Substitutions in a minibinder against the acetyltransferase YpeA

The target was the acetyltransferase YpeA from Micrococcus luteus.

Target sequence: MTADRAAAPAATPDAAPAAVVVRTATAADTDGIVAVWDAVFPEYNDPAAPQRHPRGSIERKLAWDDMLWVAERDGRIVGTVLGGYDGHRGWLYSLAVLPELRGLGVARRLVRAAEERLAAEGCPRVNVQVYSHNAEGVAFWETLGYANGPIFNLARSLL

Starting binder sequence: EDRARELIEAARAIGERVAKERGLEIAELDLARDFDGDLFANVVFSRNGREVDSIRVYDEERR

Predicted structure:
Amino acid sequence: MTADRAAAPAATPDAAPAAVVVRTATAADTDGIVAVWDAVFPEYNDPAAPQRHPRGSIERKLAWDDMLWVAERDGRIVGTVLGGYDGHRGWLYSLAVLPELRGLGVARRLVRAAEERLAAEGCPRVNVQVYSHNAEGVAFWETLGYANGPIFNLARSLL
Amino acid sequence: EDRARELIEAARAIGERVAKERGLEIAELDLARDFDGDLFANVVFSRNGREVDSIRVYDEERR
């Protein structure tokens, strides 16, 4: 520490600048991803919801491919995006950023990392789904160049 | 400039930690820009001479 002093106290370099890492997830990130999803998606706390087992969902996704990204700051997972390419279209899901990290460009950087990977694989178009009542989410995606189309979203449970 | 140098220094430290944790080697560390033109350090990892993964290190953006 000091033998000396950190001598010239001014000679000690400043701490490294705050950095946000965007990377693919590994199994070691599971607890951090769950914590983000619990904070951002209240439906994951609903046992009747189809995704009541987020850890199982993460495990299945990591076994499927590596298109699950995390944002990390100071060793803490602060955001996620899940991507996929089915050979026809790209899809993004589960875009989430802890509320205290919003406004810092984290969500946008997650999306761009996923898009650039999909583009590198030859994917020509990326789709997302946003609840119709979530005007803030729609506005966010529009700032990234996503456009709402005149298309119904129709779904059927296979469970 | 000083931000670019600081970003590379942060990225090297983070990249070395990740490489050690995953048993990988750093194959490349360079500055790049994403589709928005935002600057980041790209750290590319290899295993047995093959590129296997990469991470992006951004500095915090303020608005």

All structures were predicted, and all binding outcomes were computed from them rather than measured.

Round 1. D2E lengthened an acidic side chain in the binder's first helix, where D2 had no lasting contact with the target. The variant was predicted to bind about as well as the starting design, which remained the current lead. E2 also stayed clear of the target, which probably explains why the extra methylene mattered so little.

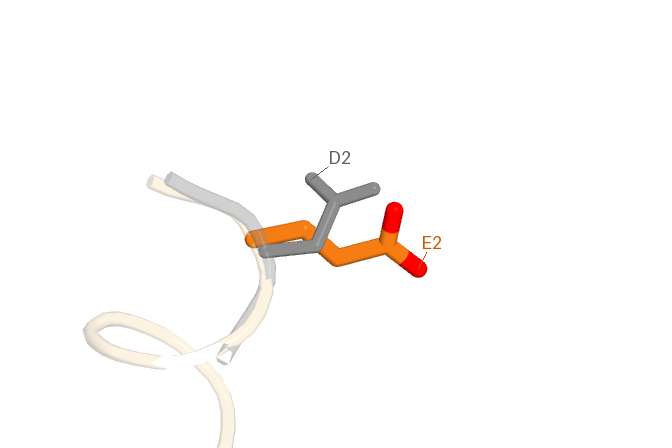
The D2E site, with the old side chain in gray and the new in orange; target residues, blue in the close-ups, are too distant to appear here. These views use one predicted model apiece and draw its polar contacts as dashes; only those that persist from model to model count as bonds in the text.

Round 2. I55V shortened a residue in the binder's third strand that rested against target V21 and R23. Computed affinity held steady, and I55 was retained. V55 touched R23 but no longer V21. Binder R22 gained a hydrogen bond to the backbone of target T24, while binder D59 lost its backbone hydrogen bond to target R109, so small gains and losses may have cancelled.

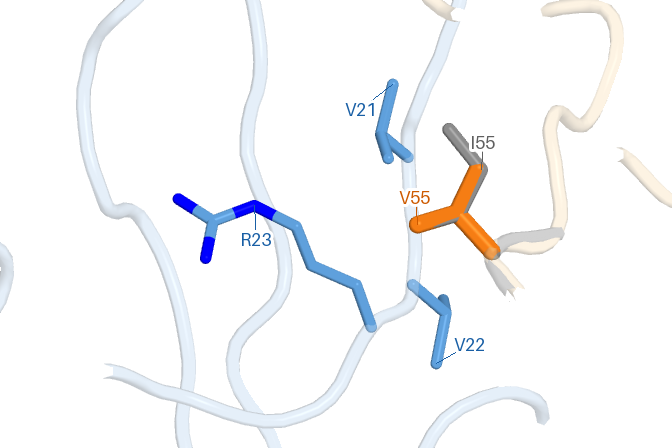
I55V beside target V21, V22 and R23.

Round 3. Y58R replaced a third-strand tyrosine that shared a backbone hydrogen bond with target V20 and lay against target V22 and R109. Incorporating it was predicted to reduce affinity sharply, and it was dropped. The variant could not be placed reliably on the target. Plausibly, the ring had covered V22 and the aliphatic stem of R109, whereas arginine offered less nonpolar surface and brought a like charge toward R109.

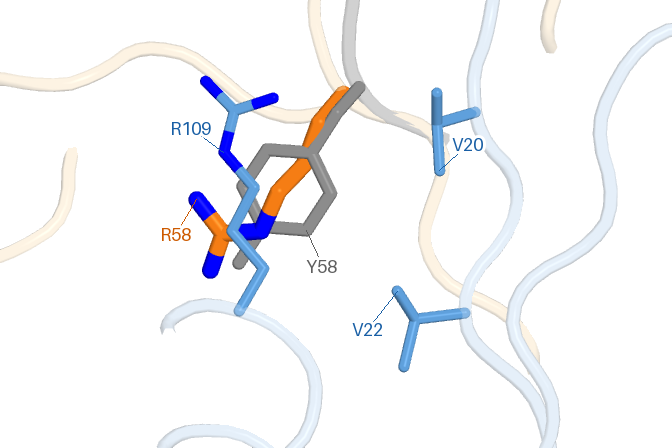
Y58R superimposed on the earlier design's pose, with target V20, V22 and R109.

Round 4. D36H changed a binder loop residue that leaned on target R108 and R112 and formed salt bridges with both. Modelling suggested poorer binding, so the current lead stood. No dependable binding geometry emerged. A bulkier, mostly neutral ring may have been a poor fit beside these helical arginines.

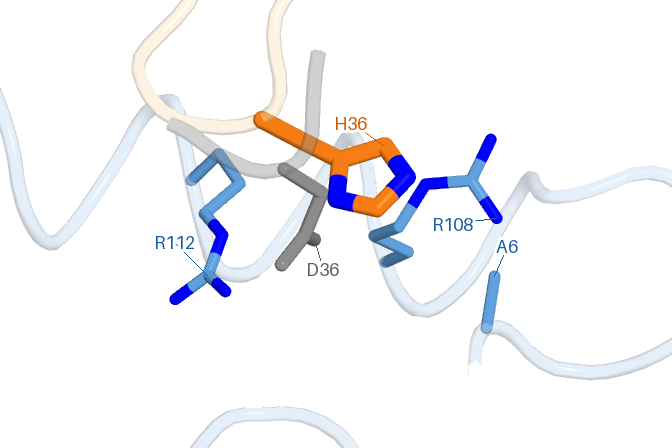
D36H with target A6, R108 and R112.

Round 5. R22L removed a positive charge in the binder's first helix that sat near the like charge of target R23. The variant was expected to bind less avidly than the current lead and was set aside. L22 found no stable partner. Binder E60 gained contact with target V20, but binder D59 and E61 lost their hydrogen bond and salt bridge, respectively, to target R109. The cost may therefore have been indirect.

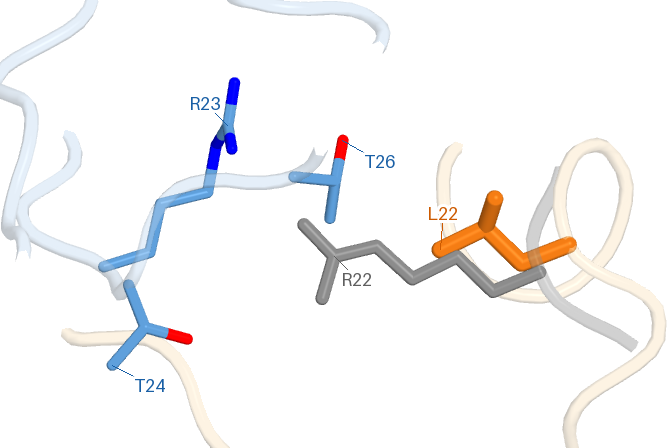
R22L near target R23, T24 and T26.

Round 6. R56E reversed the charge of a third-strand residue that paired its backbone with target V22, touched target A113 and formed a salt bridge with target E116. Predicted affinity declined steeply, and R56 was kept. The modelled complex was too uncertain to assign contacts, but glutamate would probably have turned the attraction to E116 into repulsion.

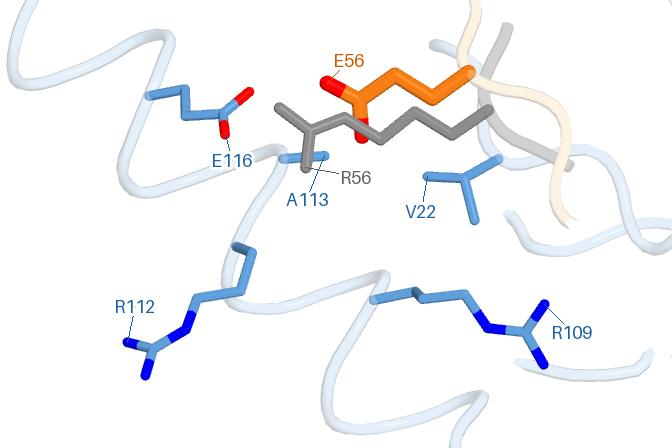
R56E among target V22, R109, R112, A113 and E116.

Round 7. A10T + D59P altered a first-helix alanine with no persistent target contact and a third-strand aspartate with a backbone hydrogen bond to target R109. Incorporating the pair was predicted to boost affinity, and the variant became the current lead. T10 settled against target A16, while P59 only grazed target A18 and R109. Binder E61 lost its salt bridge to R109, and binder R63 no longer sat near the like charge of target R108. Added packing or a proline-stiffened strand end could have helped, but neither substitution was tested alone.

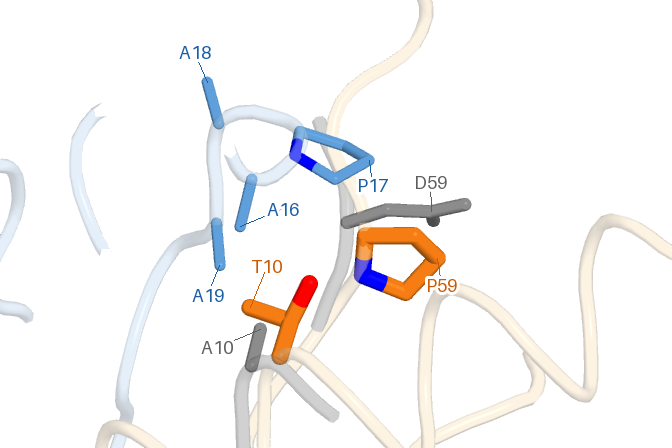
A10T + D59P with target A16, P17, A18 and A19.

Round 8. A13N + D36E changed a first-helix alanine that made no regular target contact and lengthened the loop aspartate that bridged target R108 and R112. The calculation suggested poorer binding, and neither was adopted. N13 remained out of contact. E36 still touched R108 but formed a salt bridge only with R112, and binder E60 lost its packing against target R73. The longer acid may have fitted less well, although asparagine, a poor helix former, could also have contributed.

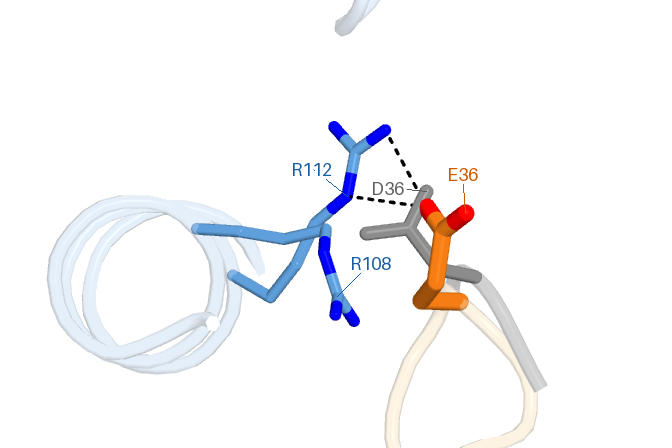
D36E beside target R108 and R112.

Round 9. A13I + V57T changed the same alanine together with a third-strand valine that brushed target A19, V20 and V21. The variant was predicted to bind less avidly than the current lead and was discarded. I13 skimmed target A15, and T57 rested on V21. Binder R17 gained a salt bridge to target E72, and binder R22 and D53 gained hydrogen bonds to target T24. These gains did not explain the decline; a hydroxyl beside a nonpolar strand was one possible cost.

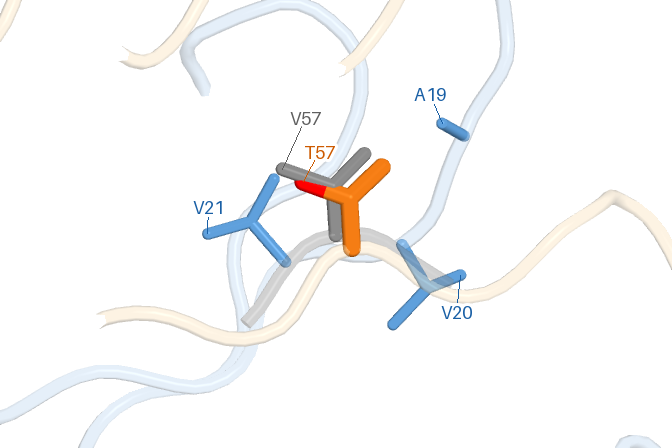
V57T opposite target A19, V20 and V21.

Round 10. D34H replaced an aspartate in the binder's first strand that lay against target R112 and near the like charge of target E116. Computed affinity fell greatly, so D34 stayed. H34 kept the R112 contact and formed a hydrogen bond to E116, but neighbouring binder F35 lost its packing against target E115 and E116 and its backbone hydrogen bond to E116. The local gain apparently came at the price of dislodging F35.

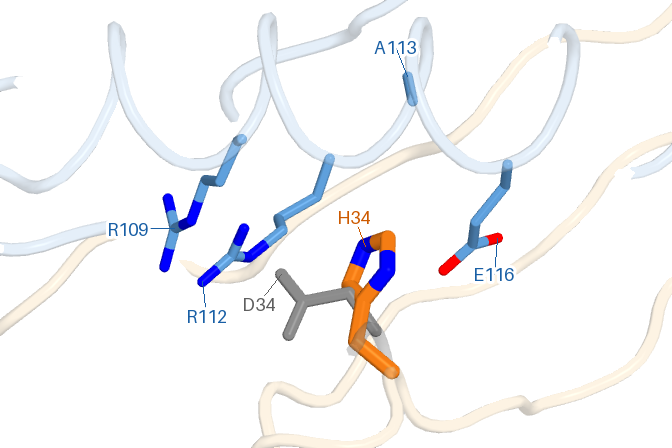
D34H with target R109, R112, A113 and E116.

Round 11. D34E + D38I lengthened that aspartate beside target R112 and replaced a second-strand aspartate that formed salt bridges with target R108 and R109. Incorporating both was expected to reduce affinity severely, and the current lead was unchanged. No trustworthy placement of the binder was found. Isoleucine could not have supplied the salt bridges, and a larger residue at position 34 may again have disturbed binder F35, but the effects could not be separated.

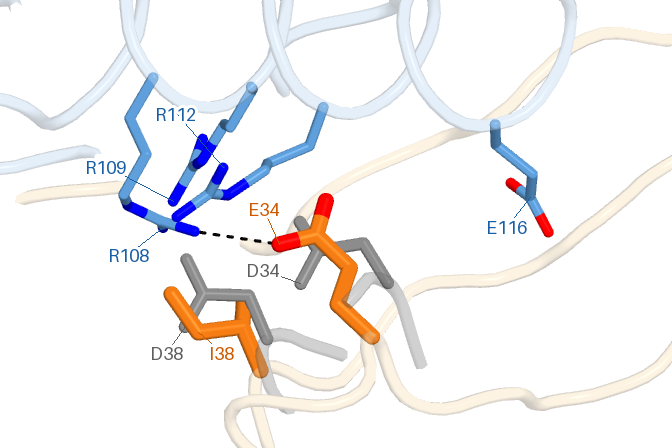
D34E + D38I with target R108, R109, R112 and E116.

Round 12. E60L changed the loop residue just beyond the binder's third strand. E60 paired its backbone with target A18, touched A18 and target R73, and formed a salt bridge with R73. Modelling suggested better binding, and the substitution joined the current lead. L60 kept the backbone bond and nestled against target A18, A19, V20 and R73, while binder P59 gained a backbone hydrogen bond to target R109. Covering this largely nonpolar patch seemed to be worth more than the salt bridge.

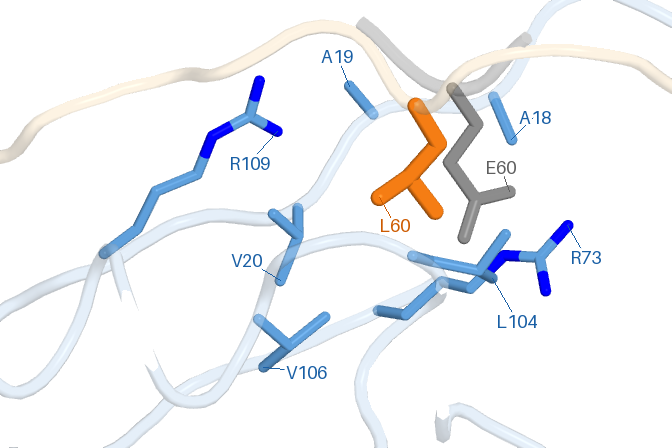
E60L among target A18, A19, V20, R73, L104, V106 and R109.

Round 13. D36S put a small, neutral side chain in place of the loop aspartate that formed salt bridges with target R108 and R112. The variant was predicted to bind more avidly than the current lead and replaced it. S36 touched R108 and formed a hydrogen bond to R112, and binder F35 extended its contacts to target A119. Taken with the histidine and glutamate variants, this suggested that compactness mattered more than charge here, perhaps by letting the loop settle against the target helix.

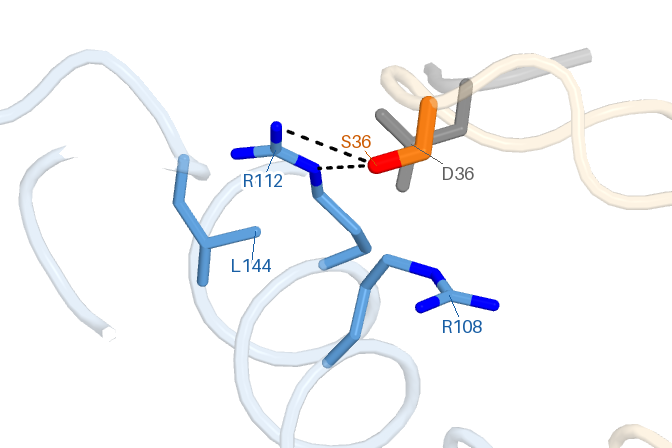
D36S near target R108, R112 and L144.

Round 14. S36D + Y58M reverted the serine beside target R108 and R112 and replaced the tyrosine lying against target V22 and R109. Predicted affinity declined markedly, and both were rejected. D36 recovered its salt bridges, and M58 kept the tyrosine's partners, including the backbone bond to target V20. Around R109, however, bonds from binder D38 and P59 gave way to bonds from binder D34 and L39. The reversion presumably undid the previous gain, and flexible methionine may have supported R109 less well than a flat ring.

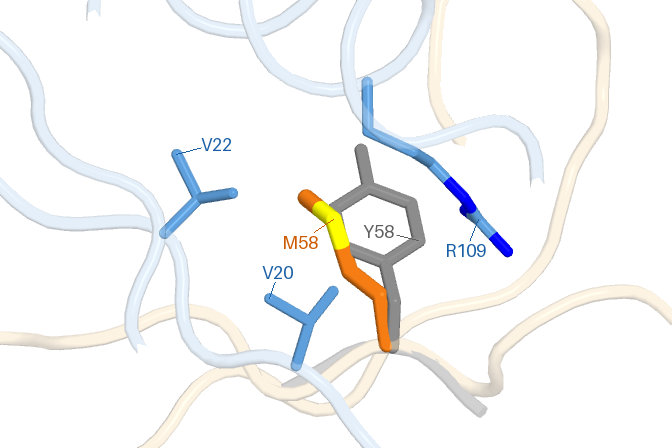
Y58M with target V20, V22 and R109.

Round 15. R17A truncated a first-helix arginine that only just reached target E72 in the current lead. Incorporating it was predicted to leave affinity essentially unaltered, and R17 was retained. A17 had no consistent target contact. The salt bridge to E72 seen in the starting design was already absent, so there was probably little to lose.

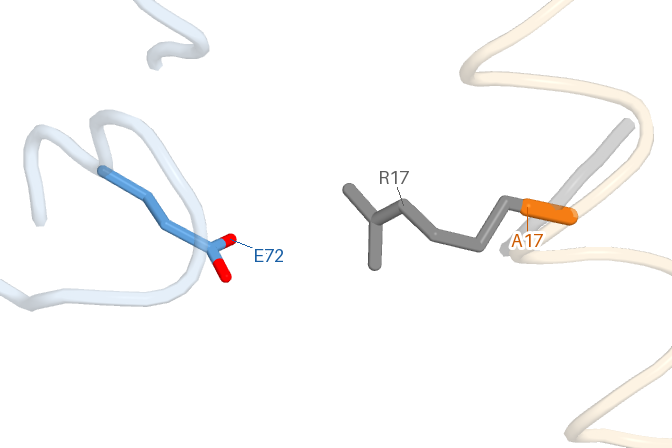
R17A near target E72.

Round 16. V57L enlarged the third-strand valine that lightly touched target A19, V20 and V21. The calculation suggested much poorer binding, and valine stayed. L57 pressed against A19 and V21, while binder S36 lost its contact with target R108. Extra bulk at the paired strands may have shifted the binder, and leucine also favors strand geometry less than valine does.

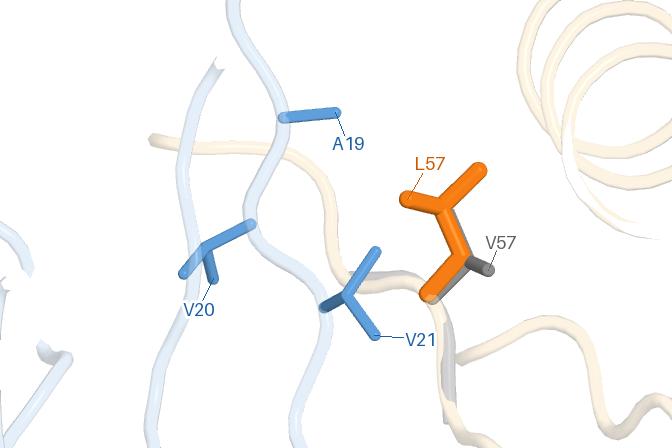
V57L opposite target A19, V20 and V21.

Round 17. R22Y put an aromatic ring in place of the first-helix arginine near target R23. The variant was expected to bind far less avidly than the current lead and was not kept. Like leucine before it, Y22 made no sustained target contact. Both replacements removed an apparent repulsion yet fared worse, and the contacts did not explain this large loss.

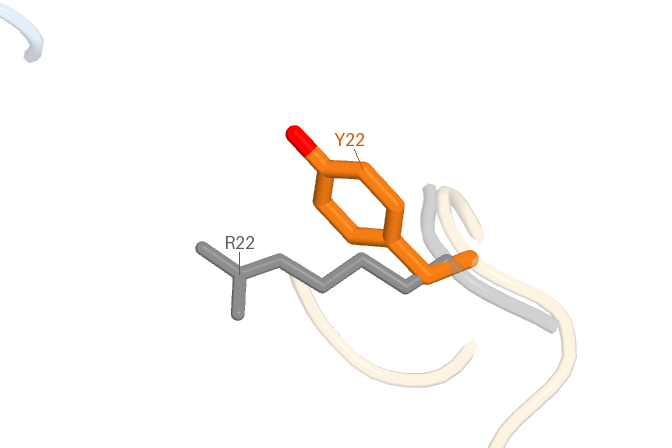
R22Y with the old binder superimposed on the new pose and no target residue near enough to be drawn.

Round 18. L60Y enlarged the loop leucine, which in the current lead paired its backbone with target A18 and touched target A18, A19, R73 and L104. Computed affinity declined, and leucine was kept. Y60 touched only A18 and R73 and lacked the backbone bond. Binder P59 also lost its hydrogen bond to target R109, and binder F35 its contact with target A119. The ring was probably too large to fit without displacing the backbone.

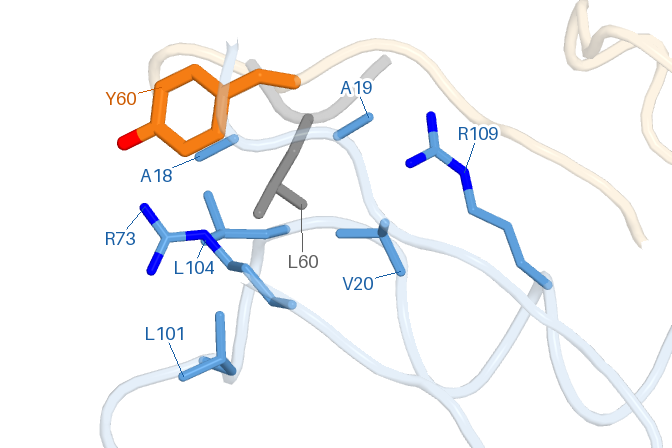
L60Y among target A18, A19, V20, R73, L101, L104 and R109.

The best design overall came from round 13 and carried A10T + D36S + D59P + E60L. It was predicted to bind far better than the starting design, with a confidently modelled interface.

Final binder sequence: EDRARELIETARAIGERVAKERGLEIAELDLARDFSGDLFANVVFSRNGREVDSIRVYPLERR

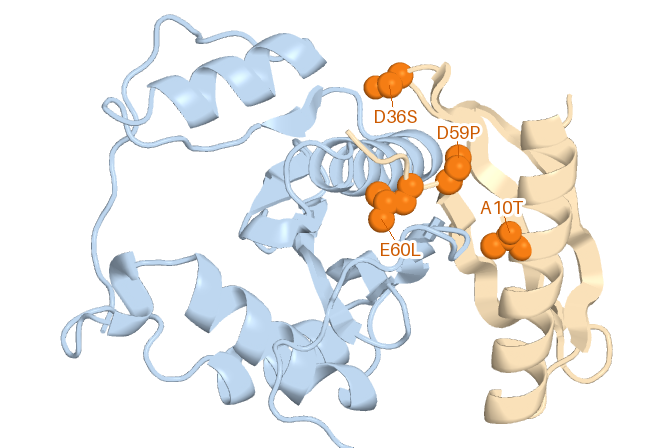
The whole final complex, with the target in pale blue, the binder in pale orange and the side chains that differ from the start as orange spheres.

The predictions favored a binder that paired its backbone with target V22, V20 and A18 through positions 56, 58 and 60. Along this stretch they preferred arginine at 56 to meet target E116, a compact valine at 57, tyrosine at 58 over target V22 and R109, and leucine at 60 for the mostly nonpolar patch around target A18. Binder position 55 accepted isoleucine or valine, and T10 and P59 were supported only as a pair. Against the target helix, the models favored binder D34 beside R112, binder F35 across E115, E116 and A119, and a small hydrogen-bonding residue at 36. An acid at binder position 38 probably helped by engaging target R108 and R109.

The predictions disfavored larger side chains at binder positions 34, 36 and 57, tyrosine at 60, charge reversal at 56 and loss of the ring at 58. They also argued against replacing binder R22 or D34 merely because each lay near a like charge on the target.